Designing a minibinder against bacterial SsrA-binding protein

Target sequence: MATRKKSKPAAGAGSRTIALNKKARHDYALEERLEAGLALEGWEVKSLRAGRVQLRESYVLIKDAEAWLFGTHISPLTSASTHVHPDPTRTRKLLLHRTELNKLIGAVERKGYALVPLAMYWKRGRAKLEIALAKGKKAHDKRATEKERDWQREKQRLLRRA

Starting binder: MSLEERIERLARRVAEEHGVRRPRIFVVKQKGYKSEPDEYYVFVYARVPGGEVRLAIVINIRRDGDVQKVRSRPEFREIRDDLLERLRELIRSS

A model of the two together, with the target as the first chain:
């Protein structure tokens, strides 16, 4: 028997979840996915092991030909606040192979594609971030539309009583 | 001075006018596909109640003035709205 498939495992295979971006599927039409490493400081690693991270409201953007994670909050542990000044919201560089990075840069420079962080997890002792190429921001305005509909109903109700 | 630098200075000024001390501003330009306008992400980090520095405002606006995303923490809504209005003016005049 020969195993002919040598593909990178999908997010979650042999990994342990740190954080999920549960709203990503609600806000975007998700397409191709990639796995990136994270350039982390020692205090951040300790905090991630304790689950002290929020991936919600995080953004992946291309800047200076690199990929960066913006808006992710990692809360320092008291034991980690020693001789450095932890920055819970610092911009964090994503670690990708050059070919992967070039693919993302190309996709982002086209209108309609965003990079969406989906999940952060441990894999072989290292923190990884799953990213998706995503389109369809307009498909995710249902909340605003529902609020407008609710307001129109309330306004109509008030006018009838007058 | 580049549009990014002008946006950064504007965001810093607006935040400071509203009493935000030492705001951290990041502006990221996303290149438009073919004939589509470029986009700008404007991130404002500020100290929130409780003393931590958090991402307070995010605006994504196109070079043609079309707004793609406007979000903030509740305590920064007035600052966000002021910044958005002045960003639209800056972009229209550039």
């Amino acid at each position: 028997m020969a195993t002919r498939k040598k593909s990178k495992p999908a997010a979650g295979a042999g990994s342990r979840t740190i954080a999920l971006n549960k709203k990503a599927r609600h806000d975007y039409a998700l397409e191709e996915r990639l796995e990136a490493g994270l350039a982390l400081e020692g205090w951040e690693v300790k905090s991630l092991r304790a689950g002290r991270v929020q991936l919600r409201e995080s953004y992946v953007l291309i800047k200076d030909a690199e990929a960066w994670l913006f808006g992710t909050h990692i809360s320092p542990l008291t034991s980690a606040s020693t001789h450095v000044h932890p920055d819970p919201t610092r911009t964090r560089k994503l670690l990708l192979h050059r070919t992967e990075l070039n693919k993302l840069i190309g996709a982002v420079e086209r209108k309609g594609y965003a990079l969406v962080p989906l999940a952060m997890y441990w894999k072989r002792g290292r923190a990884k971030l799953e990213i998706a190429l995503a389109k369809g921001k307009k498909a995710h305005d249902k909340r605003a539309t529902e609020k407008e509909r609710d307001w129109q109903r309330e306004k109509q109700r008030l006018l009838r009583r007058a | 001075m580049s549009l990014e630098e002008r946006i950064e200075r504007l965001a810093r000024r607006v935040a400071e006018e509203h009493g935000v001390r030492r705001p951290r501003i990041f502006v990221v330009k996303q290149k438009g596909y073919k004939s589509e306008p470029d986009e700008y992400y404007v991130f404002v980090y500020a100290r929130v109640p409780g003393g931590e520095v958090r991402l307070a405002i995010v605006i994504n606006i196109r070079r043609d003035g079309d707004v793609q995303k406007v979000r903030s923490r509740p305590e920064f809504r007035e600052i966000r709205d002021d910044l958005l209005e002045r960003l639209r003016e800056l972009i229209r005049s550039s």

All structures and effects here are computed rather than measured, with each outcome drawn from comparing how a structure prediction model rates the interfaces.

1. Q: What does N60Y, in the binder's third strand, do to the starting design? A: Computed binding goes down. Neither asparagine nor tyrosine makes steady contact with the target, so the contacts leave the drop unexplained. The starting design remains the parent sequence, the best so far and the basis for the next swap.

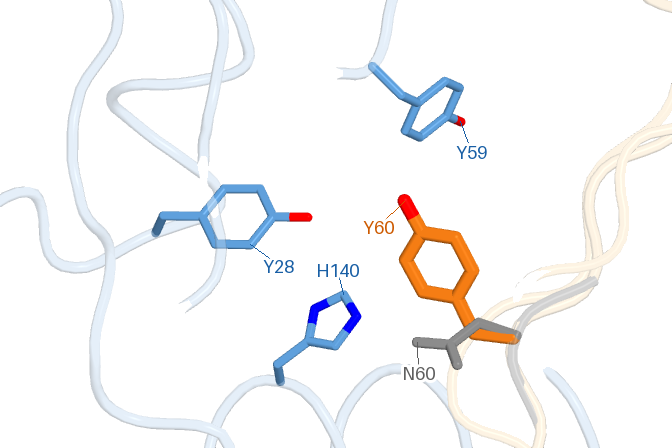
Close-up of N60Y, with the old side chain in gray, the new one in orange, and target residues Y28, Y59 and H140 in blue. Dashes in these pictures mark polar contacts in a single prediction; the text counts only contacts that most of the models share.

2. Q: How does R54H, in the same strand, compare with the parent sequence? A: It is predicted to bind about as well. Arginine hydrogen-bonds to target H73 and rests against it, whereas histidine lies against target P88. As the pose shifts, binder R24 loses its salt bridge to target D87, but binder V27 and Q30 gain hydrogen bonds. Gains and losses may cancel, and the swap is not kept.

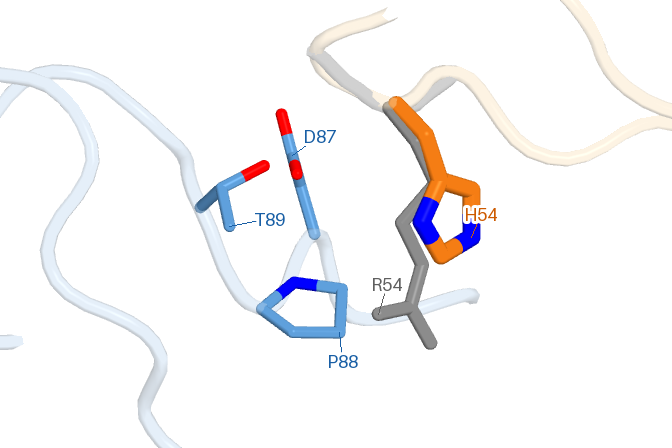
R54H beside target D87, P88 and T89.

3. Q: What follows from Y41K, in the second strand? A: The predicted effect is negative. Tyrosine lies against target Y59 and L61, while lysine keeps only Y59, and the binder repositions. A slim, charged side chain probably covers this hydrophobic patch less well than a ring. Y41 stays.

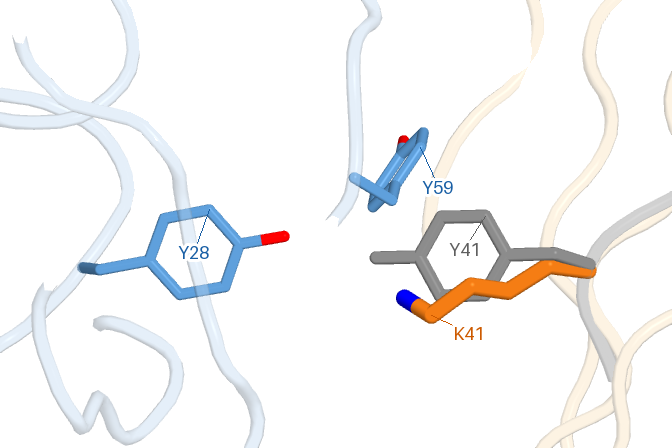
Y41K with target Y28 and Y59.

4. Q: How does R62S, in the third strand, fare? A: The variant is predicted to bind more weakly and is set aside. Neither residue touches the target steadily, yet the pose moves: binder F26 leaves target F70, and binder Y33 leaves target R110 and K111. Any role for this arginine seems to be indirect.

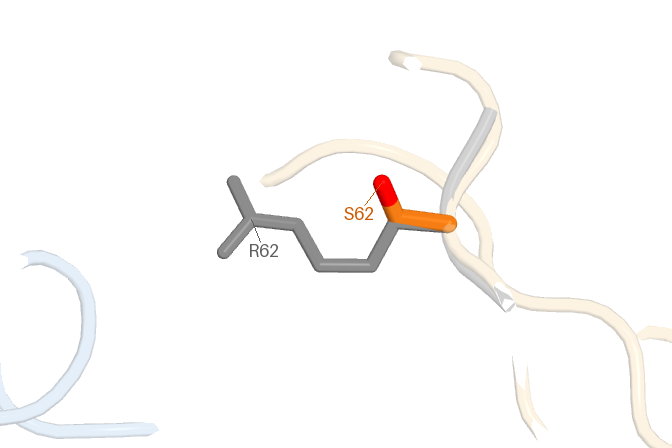
R62S, with no target residue near enough to be drawn.

5. Q: What happens with E52D, also in the third strand? A: Computed binding hardly moves. Glutamate only grazes target H73, while the shorter aspartate hydrogen-bonds to it, and a shift in pose brings binder Y45 against target G71. These added contacts bring no clear benefit, so the parent sequence stands.

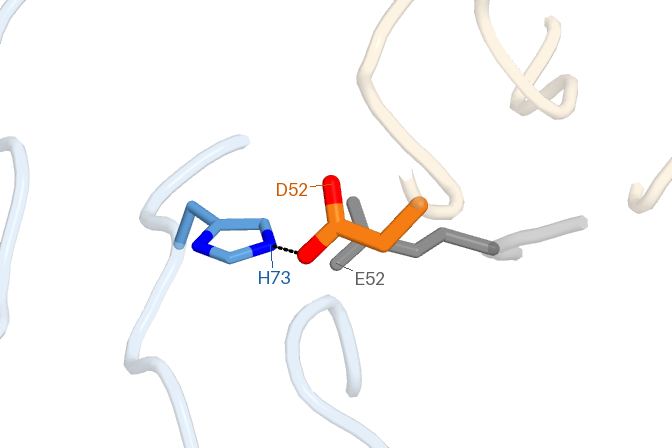
E52D next to target H73.

6. Q: What is the effect of F43P, in the second strand? A: It is expected to reduce affinity. Phenylalanine nestles against target Y59, L61 and F70, and with proline the model cannot place the binder reliably. Proline removes the aromatic ring and a backbone hydrogen-bond donor, so both the hydrophobic contact and the strand may suffer. F43 is retained.

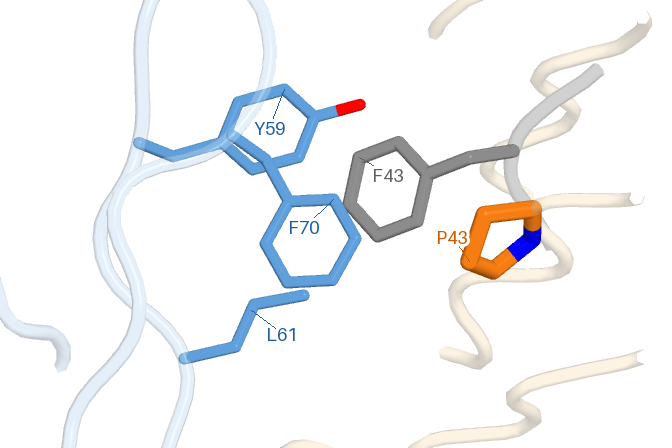
F43P with target Y59, L61 and F70.

7. Q: Where does V58P, in the third strand, leave the design? A: It is predicted to bind worse. Valine sits against target Y59, but proline has no lasting contact, and in the altered pose binder V28 loses target F70. Valine suits a strand, whereas proline probably distorts it. The swap is discarded.

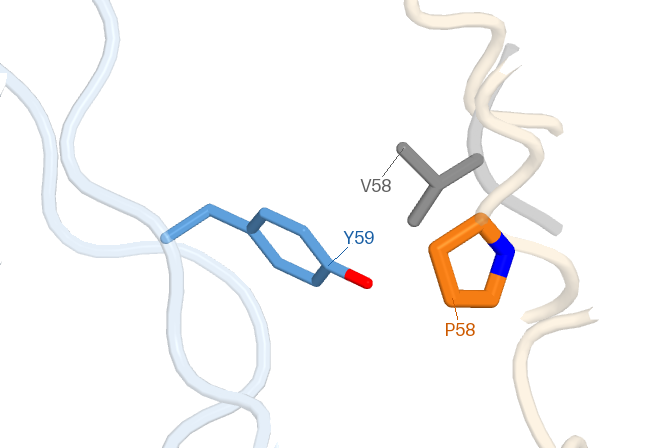
V58P beside target Y59.

8. Q: What does E36Q do in the loop between the first two strands? A: The predicted effect is neutral. Glutamate touches target K111 and forms a salt bridge with it, while uncharged glutamine holds no steady contact. That bridge apparently contributes little, as is common for exposed charge pairs. The parent sequence is unchanged.

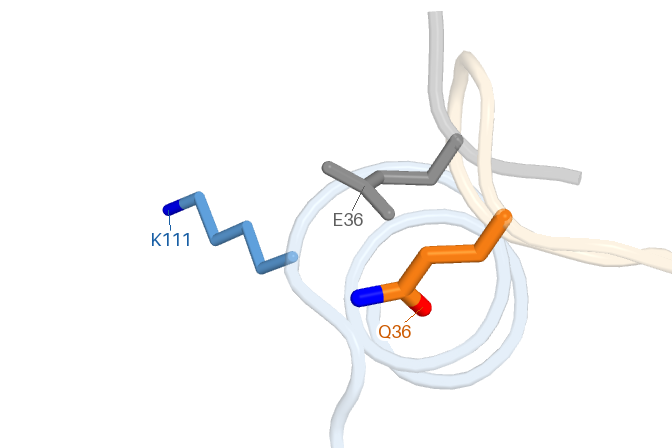
E36Q near target K111.

9. Q: How does R24W, in the first strand, turn out? A: Computed binding falls. Arginine forms a salt bridge with target D87, whereas tryptophan finds no stable partner and the pose changes, parting binder V28 from target F70. A positive side chain likely suits this acidic spot better than a bulky neutral ring. R24 remains.

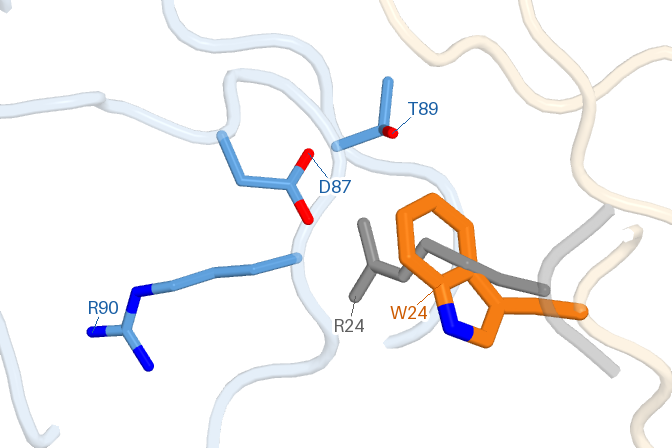
R24W with target D87, T89 and R90.

10. Q: What comes of E36P, in the loop after the first strand? A: It is predicted to bind far more tightly. Proline gives up the salt bridge to target K111 and settles against target G112. The binder shifts, and its Q30 gains a hydrogen bond to the backbone of target I62, although its Y33 leaves target K111 and its Y41 leaves target Y59. Since glutamine also removed the charge without benefit, the gain plausibly comes from proline's shape and its stiffening of the loop. This variant becomes the parent sequence.

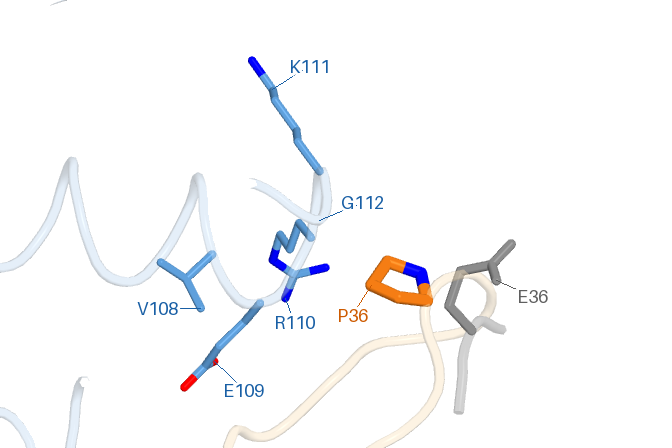
E36P alongside target V108, E109, R110, K111 and G112.

11. Q: What does V53I, in the third strand, do to the new parent sequence? A: It is expected to leave affinity much the same. Both residues merely brush target H73 and T89, so the extra methyl group seems to find nothing to fill. The swap is not adopted.

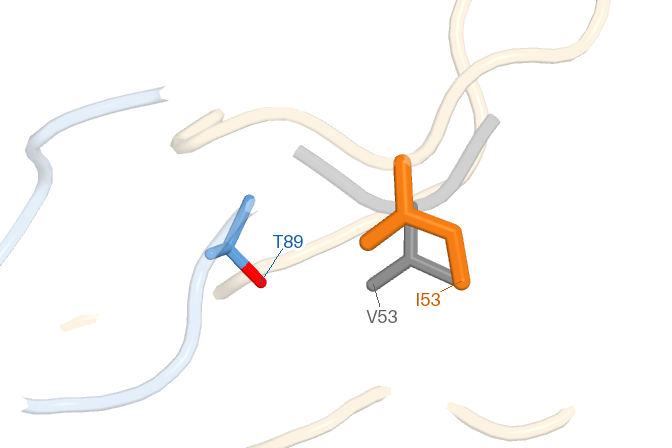
V53I near target T89.

12. Q: What is the result of L55N+D82E, in the third strand and second helix? A: Computed binding goes up. Leucine only skims target E57, Y59 and G71, whereas asparagine hydrogen-bonds to the backbone of E57 and fits against G71. Binder position 82 has no steady contact in either form. An amide meeting exposed backbone is a plausible explanation, but neither swap is tested alone. Both join the parent sequence.

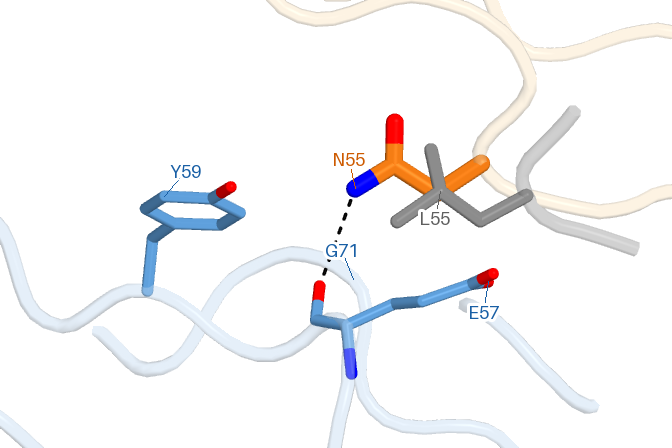
L55N with target E57, Y59 and G71.

13. Q: How does V53G+R54Q, at neighboring third-strand positions, perform? A: The pair is predicted to bind far worse, and no reliable pose emerges. In the parent sequence, binder V53 grazes target H73 and T89, while binder R54 hydrogen-bonds to target Q54 and H73. Glycine may loosen the strand, and glutamine lacks arginine's reach and charge. Histidine was tolerated at binder position 54 earlier, but the two effects here cannot be separated. Neither swap is kept.

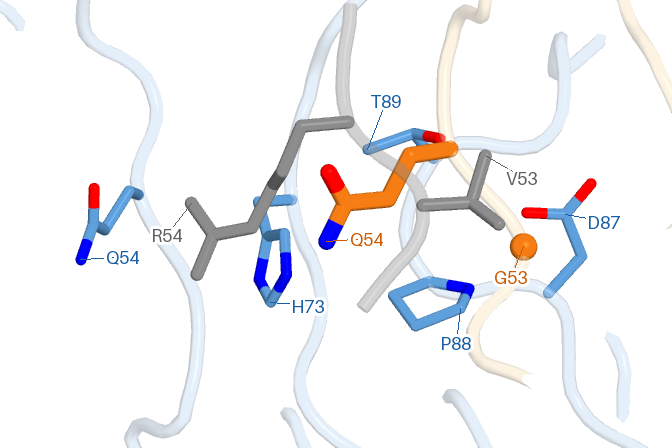
V53G+R54Q with target Q54, H73, D87, P88 and T89.

14. Q: What about K31N+R80F, in the loop after the first strand and in the second helix? A: The predicted effect is strongly negative. Binder position 31 touches target E109 either way, and position 80 has no steady partner either way. The pose shifts, taking binder N55 off target G71, though binder R71 gains a salt bridge to target E57. Losing positive charge near target E109 could matter, but the contacts do not account for so large a drop or single out a swap. Both are rejected.

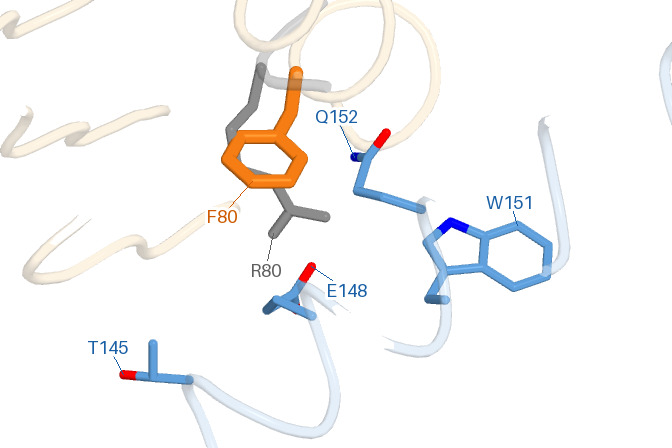
R80F near target T145, E148, W151 and Q152.

15. Q: What does E85R, in the second helix, bring? A: Computed binding stays about level. Neither side chain engages the target, which may be why the charge reversal is tolerated. The parent sequence carries on as it is.

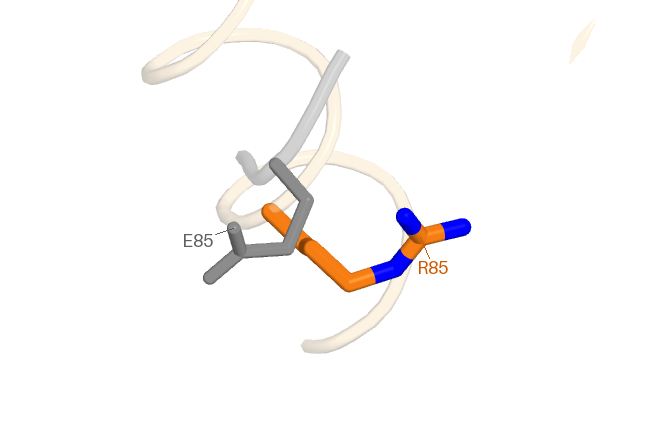
E85R, with no target residue close enough to appear.

16. Q: How does F26E, in the first strand, affect the design? A: It is expected to enhance affinity. Glutamate keeps phenylalanine's contact with target F70 and adds a hydrogen bond to target T91. In the adjusted pose, binder R24 hydrogen-bonds to the backbone of target T89 and binder Y45 meets target G71, while binder Q30 leaves target L61. This edge of the hydrophobic patch seems to suit a nonpolar stem with a polar tip. The swap enters the parent sequence.

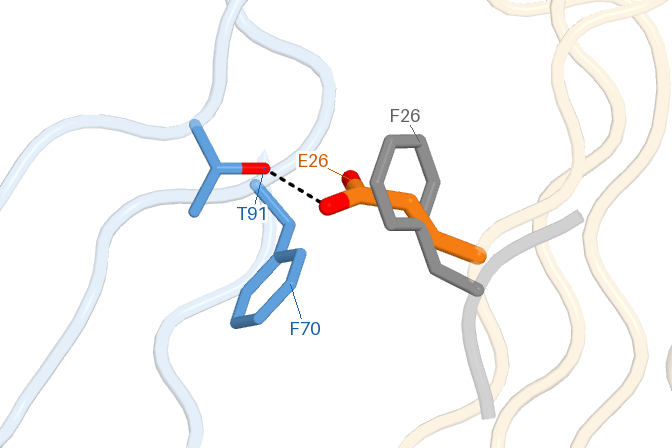
F26E with target F70 and T91.

17. Q: What happens with Q30N, in the first strand? A: The variant is predicted to bind much more weakly. Glutamine hydrogen-bonds to the backbone of target I62 and leans on target V108, while asparagine loses the bond and scarcely reaches V108. Binder Y33 also loses its backbone hydrogen bond with target E109, and binder R54 its bond to target Q54. The same amide, one carbon shorter, probably falls short of an important anchor. Q30 stays.

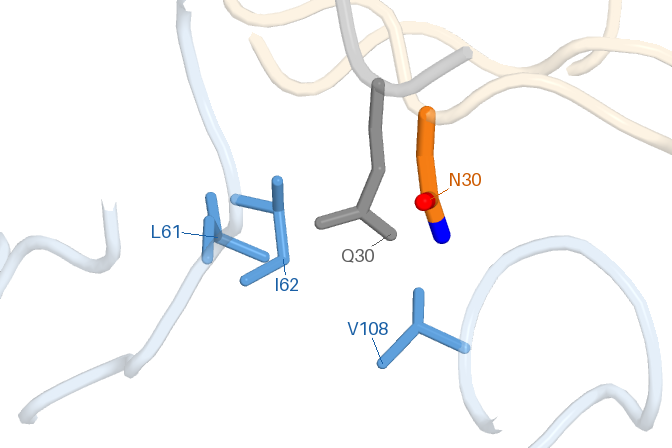
Q30N with target L61, I62 and V108.

The best design overall carries F26E+E36P+L55N+D82E. It is predicted to bind far better than the starting design, with a confidently modelled interface.

Final binder: MSLEERIERLARRVAEEHGVRRPRIEVVKQKGYKSPPDEYYVFVYARVPGGEVRNAIVINIRRDGDVQKVRSRPEFREIRDELLERLRELIRSS

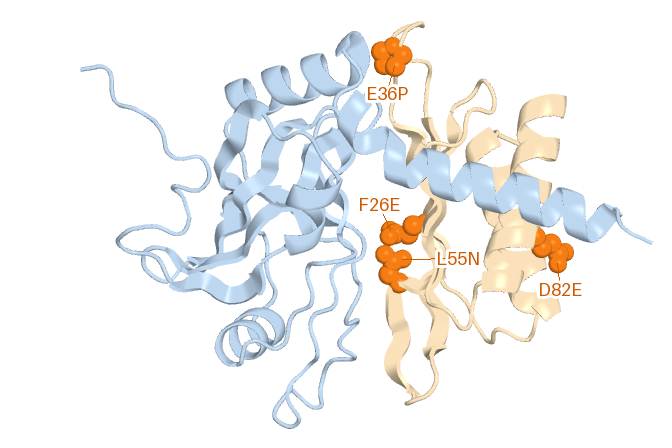
The whole final complex, with the target in pale blue, the binder in pale orange, and side chains that differ from the start as orange spheres.

The predictions favor a binder whose strands cover target Y59, L61 and F70 with aromatic and aliphatic side chains, here Y41, F43, V58 and the untested V28. Around that patch they favor polar groups with suitable reach: binder R24 toward target D87 and T89, binder E26 toward target T91, and binder Q30 toward the backbone of target I62. Binder N55 meets the backbone of target E57, though its predicted benefit is seen only together with D82E. In the binder's loop, proline at position 36, against target E109 and G112, is preferred to a salt bridge with target K111.

The predictions argue against proline at binder strand positions 43 and 58, lysine at 41, tryptophan at 24 and a shorter amide at 30, as well as the pairs V53G+R54Q and K31N+R80F. N60Y and R62S are also disfavored, so a binder position without steady target contact is not necessarily free to change.